# Antibody Fv design against a Streptosporangium DUF6907 protein

The starting design was an antibody Fv modelled against the strands and neighbouring loops of a DUF6907 domain-containing protein from Streptosporangium. All structures and outcomes here were computed, not measured in an assay.

Target sequence: MSETVPPPAPCPKWCVADHTADTPGQRIHLAYVGPFSGPGEVMLRYAQADTADGRTPVVVHLSFLSEGRRYLTDIDWPIAMDWSRILAGLDIRSLGEFAAALGKVAERTMGGEA

Starting design: VH: QVQLQESGPGLVKPSETLSLTCTVSGGSVGSRKATWGWIRQPPGKGLEWIGSIVSGEPIFYNPSLKSRVTISVDTSKNQFSLKMNSMTAADTAVYYCARLLLRGSDVERLSFTYILYYWGQGTLVTVSS VL: QSALTQPPSVSGAPGQRVAISCTGSSAFSLRGKDVHWYQQLPRTAPKLLIYGNSRRASGVPDRFSGSQSGTSASLVITGLQPEDEADYFCQSSEDYVFLVVFGTGTKVTVL

Predicted structure:
Amino acid sequence: MSETVPPPAPCPKWCVADHTADTPGQRIHLAYVGPFSGPGEVMLRYAQADTADGRTPVVVHLSFLSEGRRYLTDIDWPIAMDWSRILAGLDIRSLGEFAAALGKVAERTMGGEA
Amino acid sequence: QVQLQESGPGLVKPSETLSLTCTVSGGSVGSRKATWGWIRQPPGKGLEWIGSIVSGEPIFYNPSLKSRVTISVDTSKNQFSLKMNSMTAADTAVYYCARLLLRGSDVERLSFTYILYYWGQGTLVTVSS
Amino acid sequence: QSALTQPPSVSGAPGQRVAISCTGSSAFSLRGKDVHWYQQLPRTAPKLLIYGNSRRASGVPDRFSGSQSGTSASLVITGLQPEDEADYFCQSSEDYVFLVVFGTGTKVTVL
């Protein structure tokens, strides 16, 4: 079966995916940042797709390892920009306080608040 | 046209470090689209992925081997390498280098897969005293 | 420990059809994942045979076909030929992490 598709838009310069033999009219672009030193082997990944309806917005994926299993959560890129400014604005003391507070909140919800 | 050739010692003593090198021809080891990996196969047994380096930066290892494996790239020699510490008899295997293709699989999930497209010929590494 | 399960061996006479299953486990499910297949002739490196569940690699005869349904994948060889006697491995990978997992391997014997 052959289909005629328009030439795809140029691959973004940040993309490291191989597009050989992609499905006609559909491609997924991808890049990695990290892993970062420290617990959880935290990594960022960002992706977007070329579809019949056009190129989608970039989605930022936050990836981390917890208890031998790797988790992934999506962050829309505008939210990622907001958090970049927030985290960069914290001094070391405030960052430590935020991390401690996050742990306390998590412990309060552990074990039953499903 | 990408061709891969493993090189290194065929015999390693227990507890010592294995050092293997893969020489790449027909392509650049430093290409932004390149993923390079190491796989091993004990004689008469199955295949085990050891680790991969994506586009020269992110390095991923099999969790069962991660504590004793290092993969590195030498762009000046167009090579990538494997070091594996603390070798035991269980590490006796044919070691392959490979180029992996990292590609999309499901556009709605933004998911990806790995395909081991180019393989080296393999080199037997025996661990014995 | 994370391996895909395949039958250890299958056999058939020339011209017959053989099928090789590839199934995940609680540790590694195939649901929603692409499966690839490799042929390993005696004393050679594996060679890509099928990728993306069902697409044949360049130069692979159309008597080789692949499919994936639910948590299982299958490689089918029709019109079995003596040169098809080899080991066959399925392979998949975890989404968003670079975990590459191979099947346990199947020896195909041509009777």

Numbering is sequential along each chain, and binder residues are marked heavy or light. In CDR-H3, heavy L102, V107, L110 and F112 covered a patch including target I28, L30, A47 and V59. Heavy K33 hydrogen-bonded to the backbone of target C15 and A17, CDR-H2 met target Y32 and M43, and heavy K66 paired with target E41. CDR-L3 reached target R45, R70 and L72.

## Round 1: heavy V107->I

For heavy V107->I, the predicted verdict was neutral. Isoleucine kept the valine's contacts with target Q26 and I28 and also reached A49 and T51, without evident benefit. The starting design remained the best design so far.

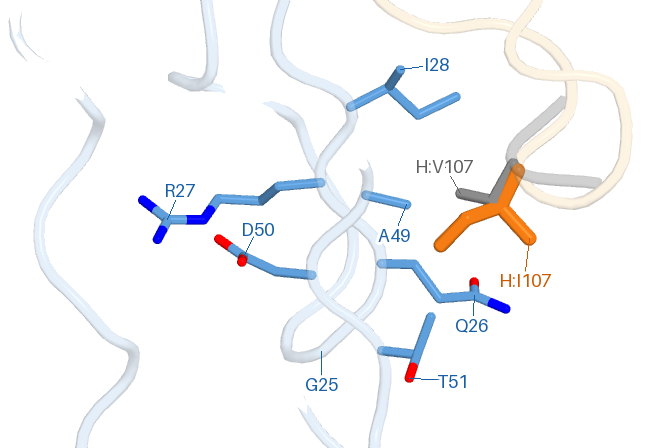
Heavy V107->I beside target Q26, I28, A49 and T51, with the old side chain gray, the new one orange and target residues blue. These views use one predicted model apiece and draw its polar contacts as dashes; the text counts only contacts that most of the models share.

## Round 2: heavy V54->I, light R55->W

With heavy V54->I and light R55->W in the sequence, predicted affinity was about unchanged. Isoleucine lay against target Y32 as valine had, while tryptophan gave up the arginine's faint contact with target A21. Neither replacement was kept.

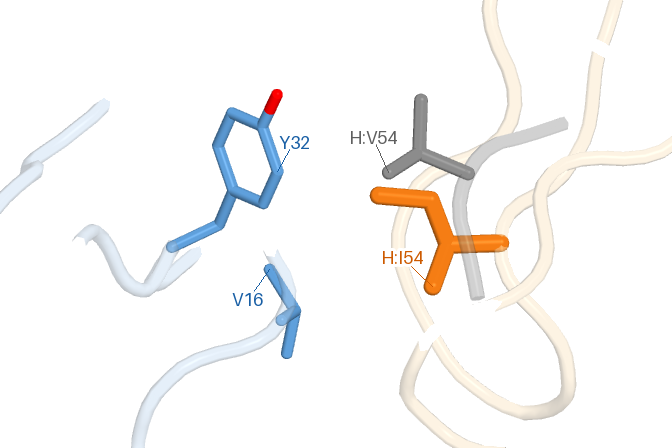
Heavy V54->I near target V16 and Y32.

## Round 3: heavy F112->I, light V97->P

Heavy F112->I with light V97->P appeared beneficial to predicted binding, and both were carried forward. Isoleucine retained target I28 and L30 but lost the phenylalanine's reach to R45. Proline, like valine, rested on target R70. An aliphatic side chain may have suited the aliphatic patch, or proline may have steadied CDR-L3, but their effects were not separated.

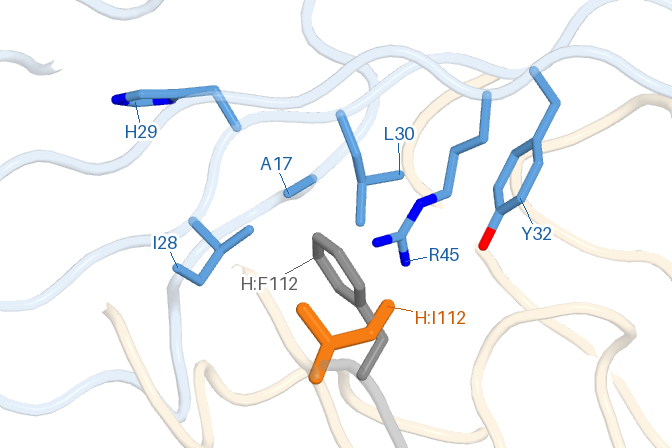
Heavy F112->I among target I28, L30 and R45.

## Round 4: heavy P58->N, heavy R103->S, light Y96->L

The computed binding outlook for heavy P58->N, heavy R103->S and light Y96->L was positive, and this became the best design so far. Where proline had only touched target Y32, asparagine added hydrogen bonds to the backbone of Y32 and G34. Serine exchanged the arginine's bonds with target A21 and T23 for one with D22. Leucine kept target R45 and L72 and added M43, H61 and S63. Either the new polar pairing or a snugger leucine could have helped.

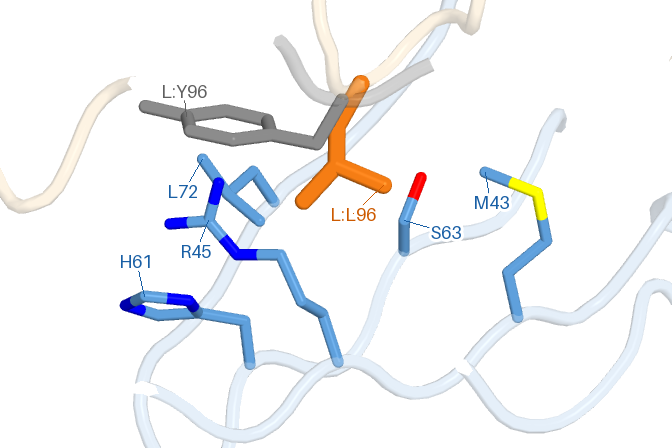
Light Y96->L with target M43, R45, H61, S63 and L72.

## Round 5: heavy F60->L, heavy L102->F

Our model estimated that heavy F60->L with heavy L102->F diminished binding, so both were dropped. Heavy L60 kept target P35 and M43 but lost Y32, as did nearby heavy N58. Heavy F102 added target L30 to the existing A17 contact, which may not have offset a looser fit around target Y32.

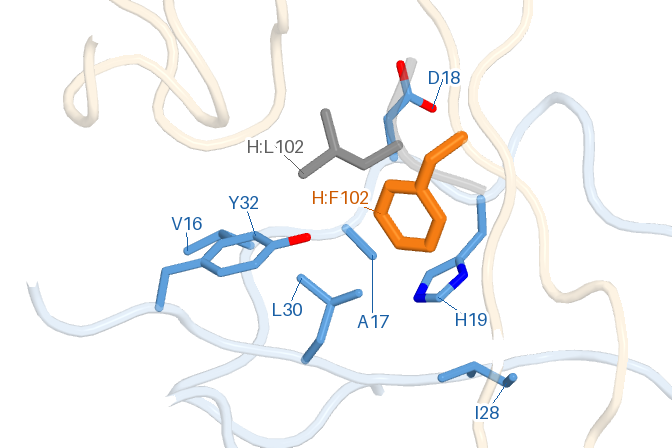
Heavy L102->F near target A17, D18 and L30.

## Round 6: heavy G104->L, light Y51->D, light P97->M

For heavy G104->L, light Y51->D and light P97->M, the predicted verdict was a large loss, and none was kept. Previously, the glycine backbone had bonded to target D22, the tyrosine had covered target A21, and the proline had met target R70. The variant could not be placed reliably, so its contacts offered no explanation.

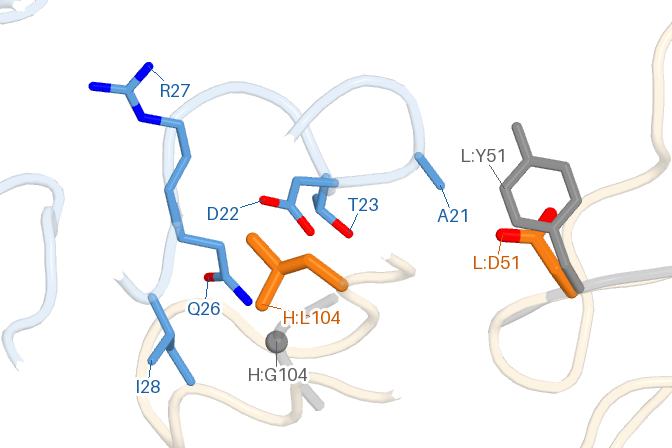
Heavy G104->L and light Y51->D, laid onto the earlier design's pose, near target A21, D22 and Q26.

## Round 7: heavy S111->G, light Y51->S

Once heavy S111->G and light Y51->S were in the sequence, predicted affinity was far lower. Glycine lost a marginal contact with target I28, and the new serine lost the tyrosine's contact with target A21. The Fv shifted, and CDR-H2 gave up contacts with target V16 and Y32. The missing ring or a more flexible CDR-H3 could have been responsible, and both replacements were discarded.

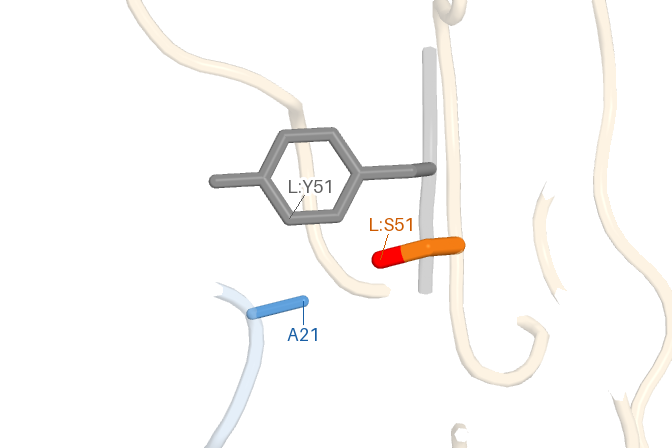
Light Y51->S beside target A21.

## Round 8: heavy S103->R, heavy D106->I, light P97->R

Heavy S103->R, heavy D106->I and light P97->R appeared strongly detrimental to modelled binding and were rejected. Heavy R103 turned a hydrogen bond with target D22 into a salt bridge, and heavy I106 settled against target I28, which aspartate had only grazed. Light R97, however, put a positive charge beside target R70. Repulsion there was a plausible cause, though it was not tested alone.

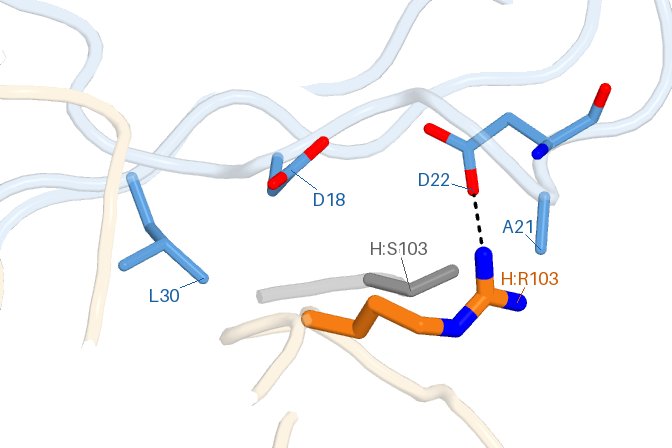
Heavy S103->R near target D18, A21 and D22.

## Round 9: heavy S55->T, heavy F60->Q

The predicted binding outlook for heavy S55->T with heavy F60->Q was negative, leaving the best design so far in place. Threonine touched target V16 as serine had. Glutamine held none of the phenylalanine's contacts with target Y32, P35 and M43. Together with round 5, this suggested that the largely nonpolar patch preferred an aromatic ring.

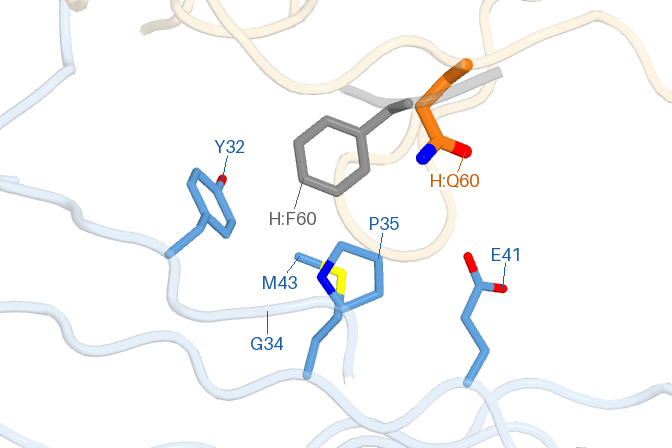
Heavy F60->Q with target Y32, P35 and M43.

## Round 10: heavy S105->G, heavy L110->I

Our model estimated that heavy S105->G with heavy L110->I greatly diminished binding, and neither was retained. Heavy position 105 only skimmed target I28 either way. Isoleucine kept target A47 and added Q48, but lost V59, H61 and the leucine's backbone bond to R45. The Fv moved, taking heavy K33 off target C15 and V16. Branching closer to the backbone may have fitted these strands poorly, although glycine could also have loosened the loop.

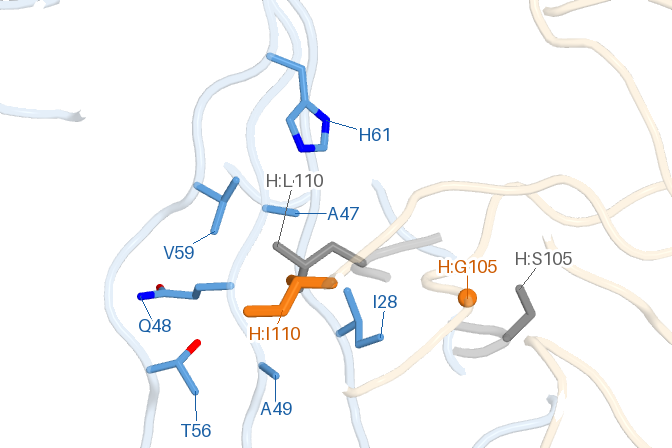
Heavy L110->I and S105->G with target I28, A47, Q48, V59 and H61.

## Round 11: light F98->P

For light F98->P, the predicted verdict was a gain, making this the best design so far. Phenylalanine had by then only brushed target Y32, whereas proline sat against it. Elsewhere, heavy R32 gained target V16 and light L96 lost target M43. Proline rings often stack well on aromatic rings, and a proline next to light P97 may also have stiffened the loop.

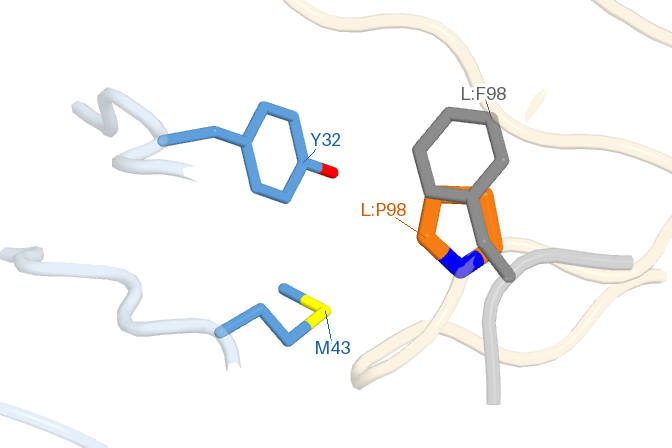
Light F98->P near target Y32 and M43.

## Round 12: heavy S105->Q

With heavy S105->Q in place, expected affinity was essentially unchanged, so serine stayed. Both side chains hardly reached target Q26 and I28, suggesting that a longer polar group had little to engage at this edge.

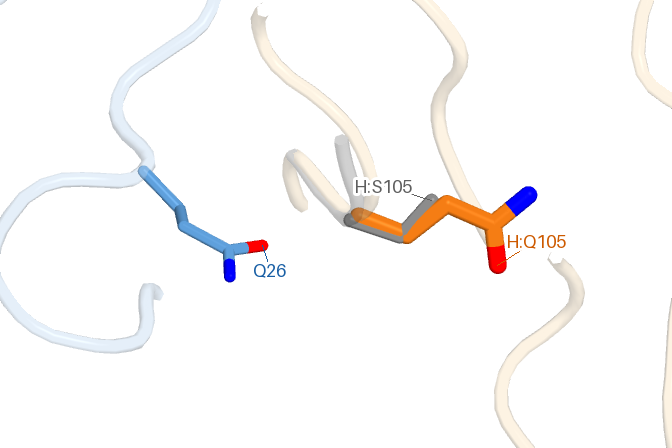
Heavy S105->Q beside target Q26.

## Round 13: heavy Y114->T

Heavy Y114->T appeared inconsequential for predicted binding and was not adopted. Threonine lost the tyrosine's hydrogen bond to target Y32 and found no stable partner. New contacts from light D95 to target R45, and from light L96 to target Y32 and M43, may have compensated.

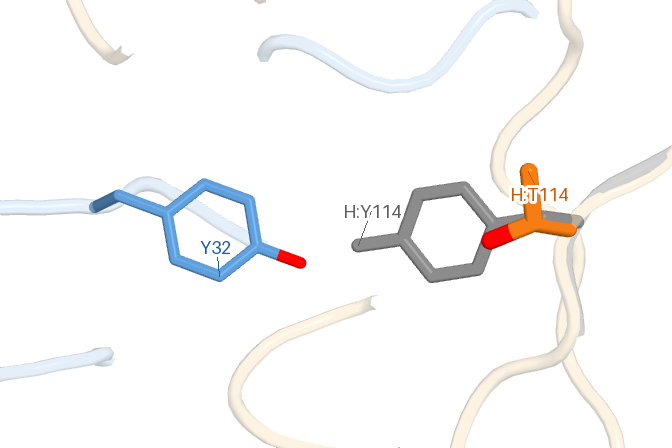
Heavy Y114->T beside target Y32.

## Round 14: heavy D106->F, light Y51->D

The computed binding outlook for heavy D106->F with light Y51->D was strongly negative, and both were dropped. Phenylalanine lay against target Q26 and I28, but the backbone bond from that position to Q26 disappeared, and heavy V107 lost both residues. Light D51 scarcely reached target A21. The bulky ring may have displaced the loop, and aspartate was probably a poor partner for alanine's methyl group.

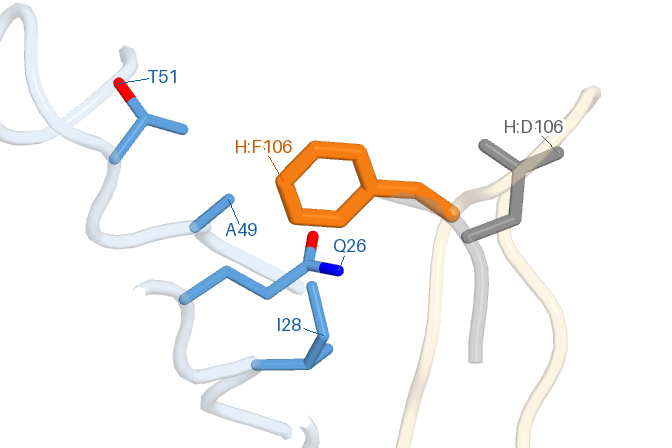
Heavy D106->F with target Q26, I28, A49 and T51.

## The resulting design

The best design overall came from round 11 and carried heavy P58->N, R103->S and F112->I with light Y96->L, V97->P and F98->P. It was predicted to bind far better than the start, with moderate confidence in the modelled interface.

Final design: VH: QVQLQESGPGLVKPSETLSLTCTVSGGSVGSRKATWGWIRQPPGKGLEWIGSIVSGENIFYNPSLKSRVTISVDTSKNQFSLKMNSMTAADTAVYYCARLLLSGSDVERLSITYILYYWGQGTLVTVSS VL: QSALTQPPSVSGAPGQRVAISCTGSSAFSLRGKDVHWYQQLPRTAPKLLIYGNSRRASGVPDRFSGSQSGTSASLVITGLQPEDEADYFCQSSEDLPPLVVFGTGTKVTVL

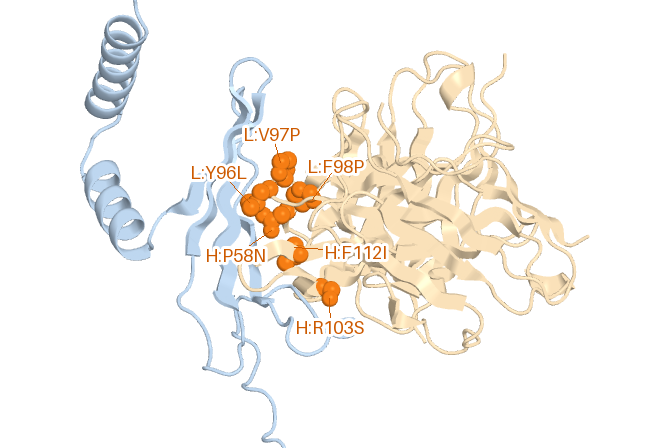
The whole final complex, with the target pale blue, the binder pale orange and side chains that differ from the start as orange spheres.

## What the predictions favoured

In CDR-H3, the predictions favoured aliphatic side chains over the target's strands: heavy L110 on target A47, V59 and H61, heavy I112 on target I28 and L30, and valine or isoleucine at heavy 107. Around target Y32, they favoured an aromatic heavy F60 and a compact light P98, the only replacement shown to help on its own. Uncharged light L96 and P97 faced target R45 and R70, while light Y51 covered target A21.

The favoured polar side chains often met the target's backbone: heavy K33 at target C15 and A17, heavy N58 at target G34, and heavy S103 at target A21. Heavy K66, heavy R99 and light D95 formed salt bridges with target E41, D18 and R45, respectively, although these positions and heavy K33 were never varied.

The predictions disfavoured designs that removed the ring at heavy 60 or light 51, placed a positive charge beside target R70, made heavy 106 hydrophobic, put isoleucine at heavy 110, or added or removed glycine in CDR-H3. Each of these came with other replacements, so individual blame remained an inference.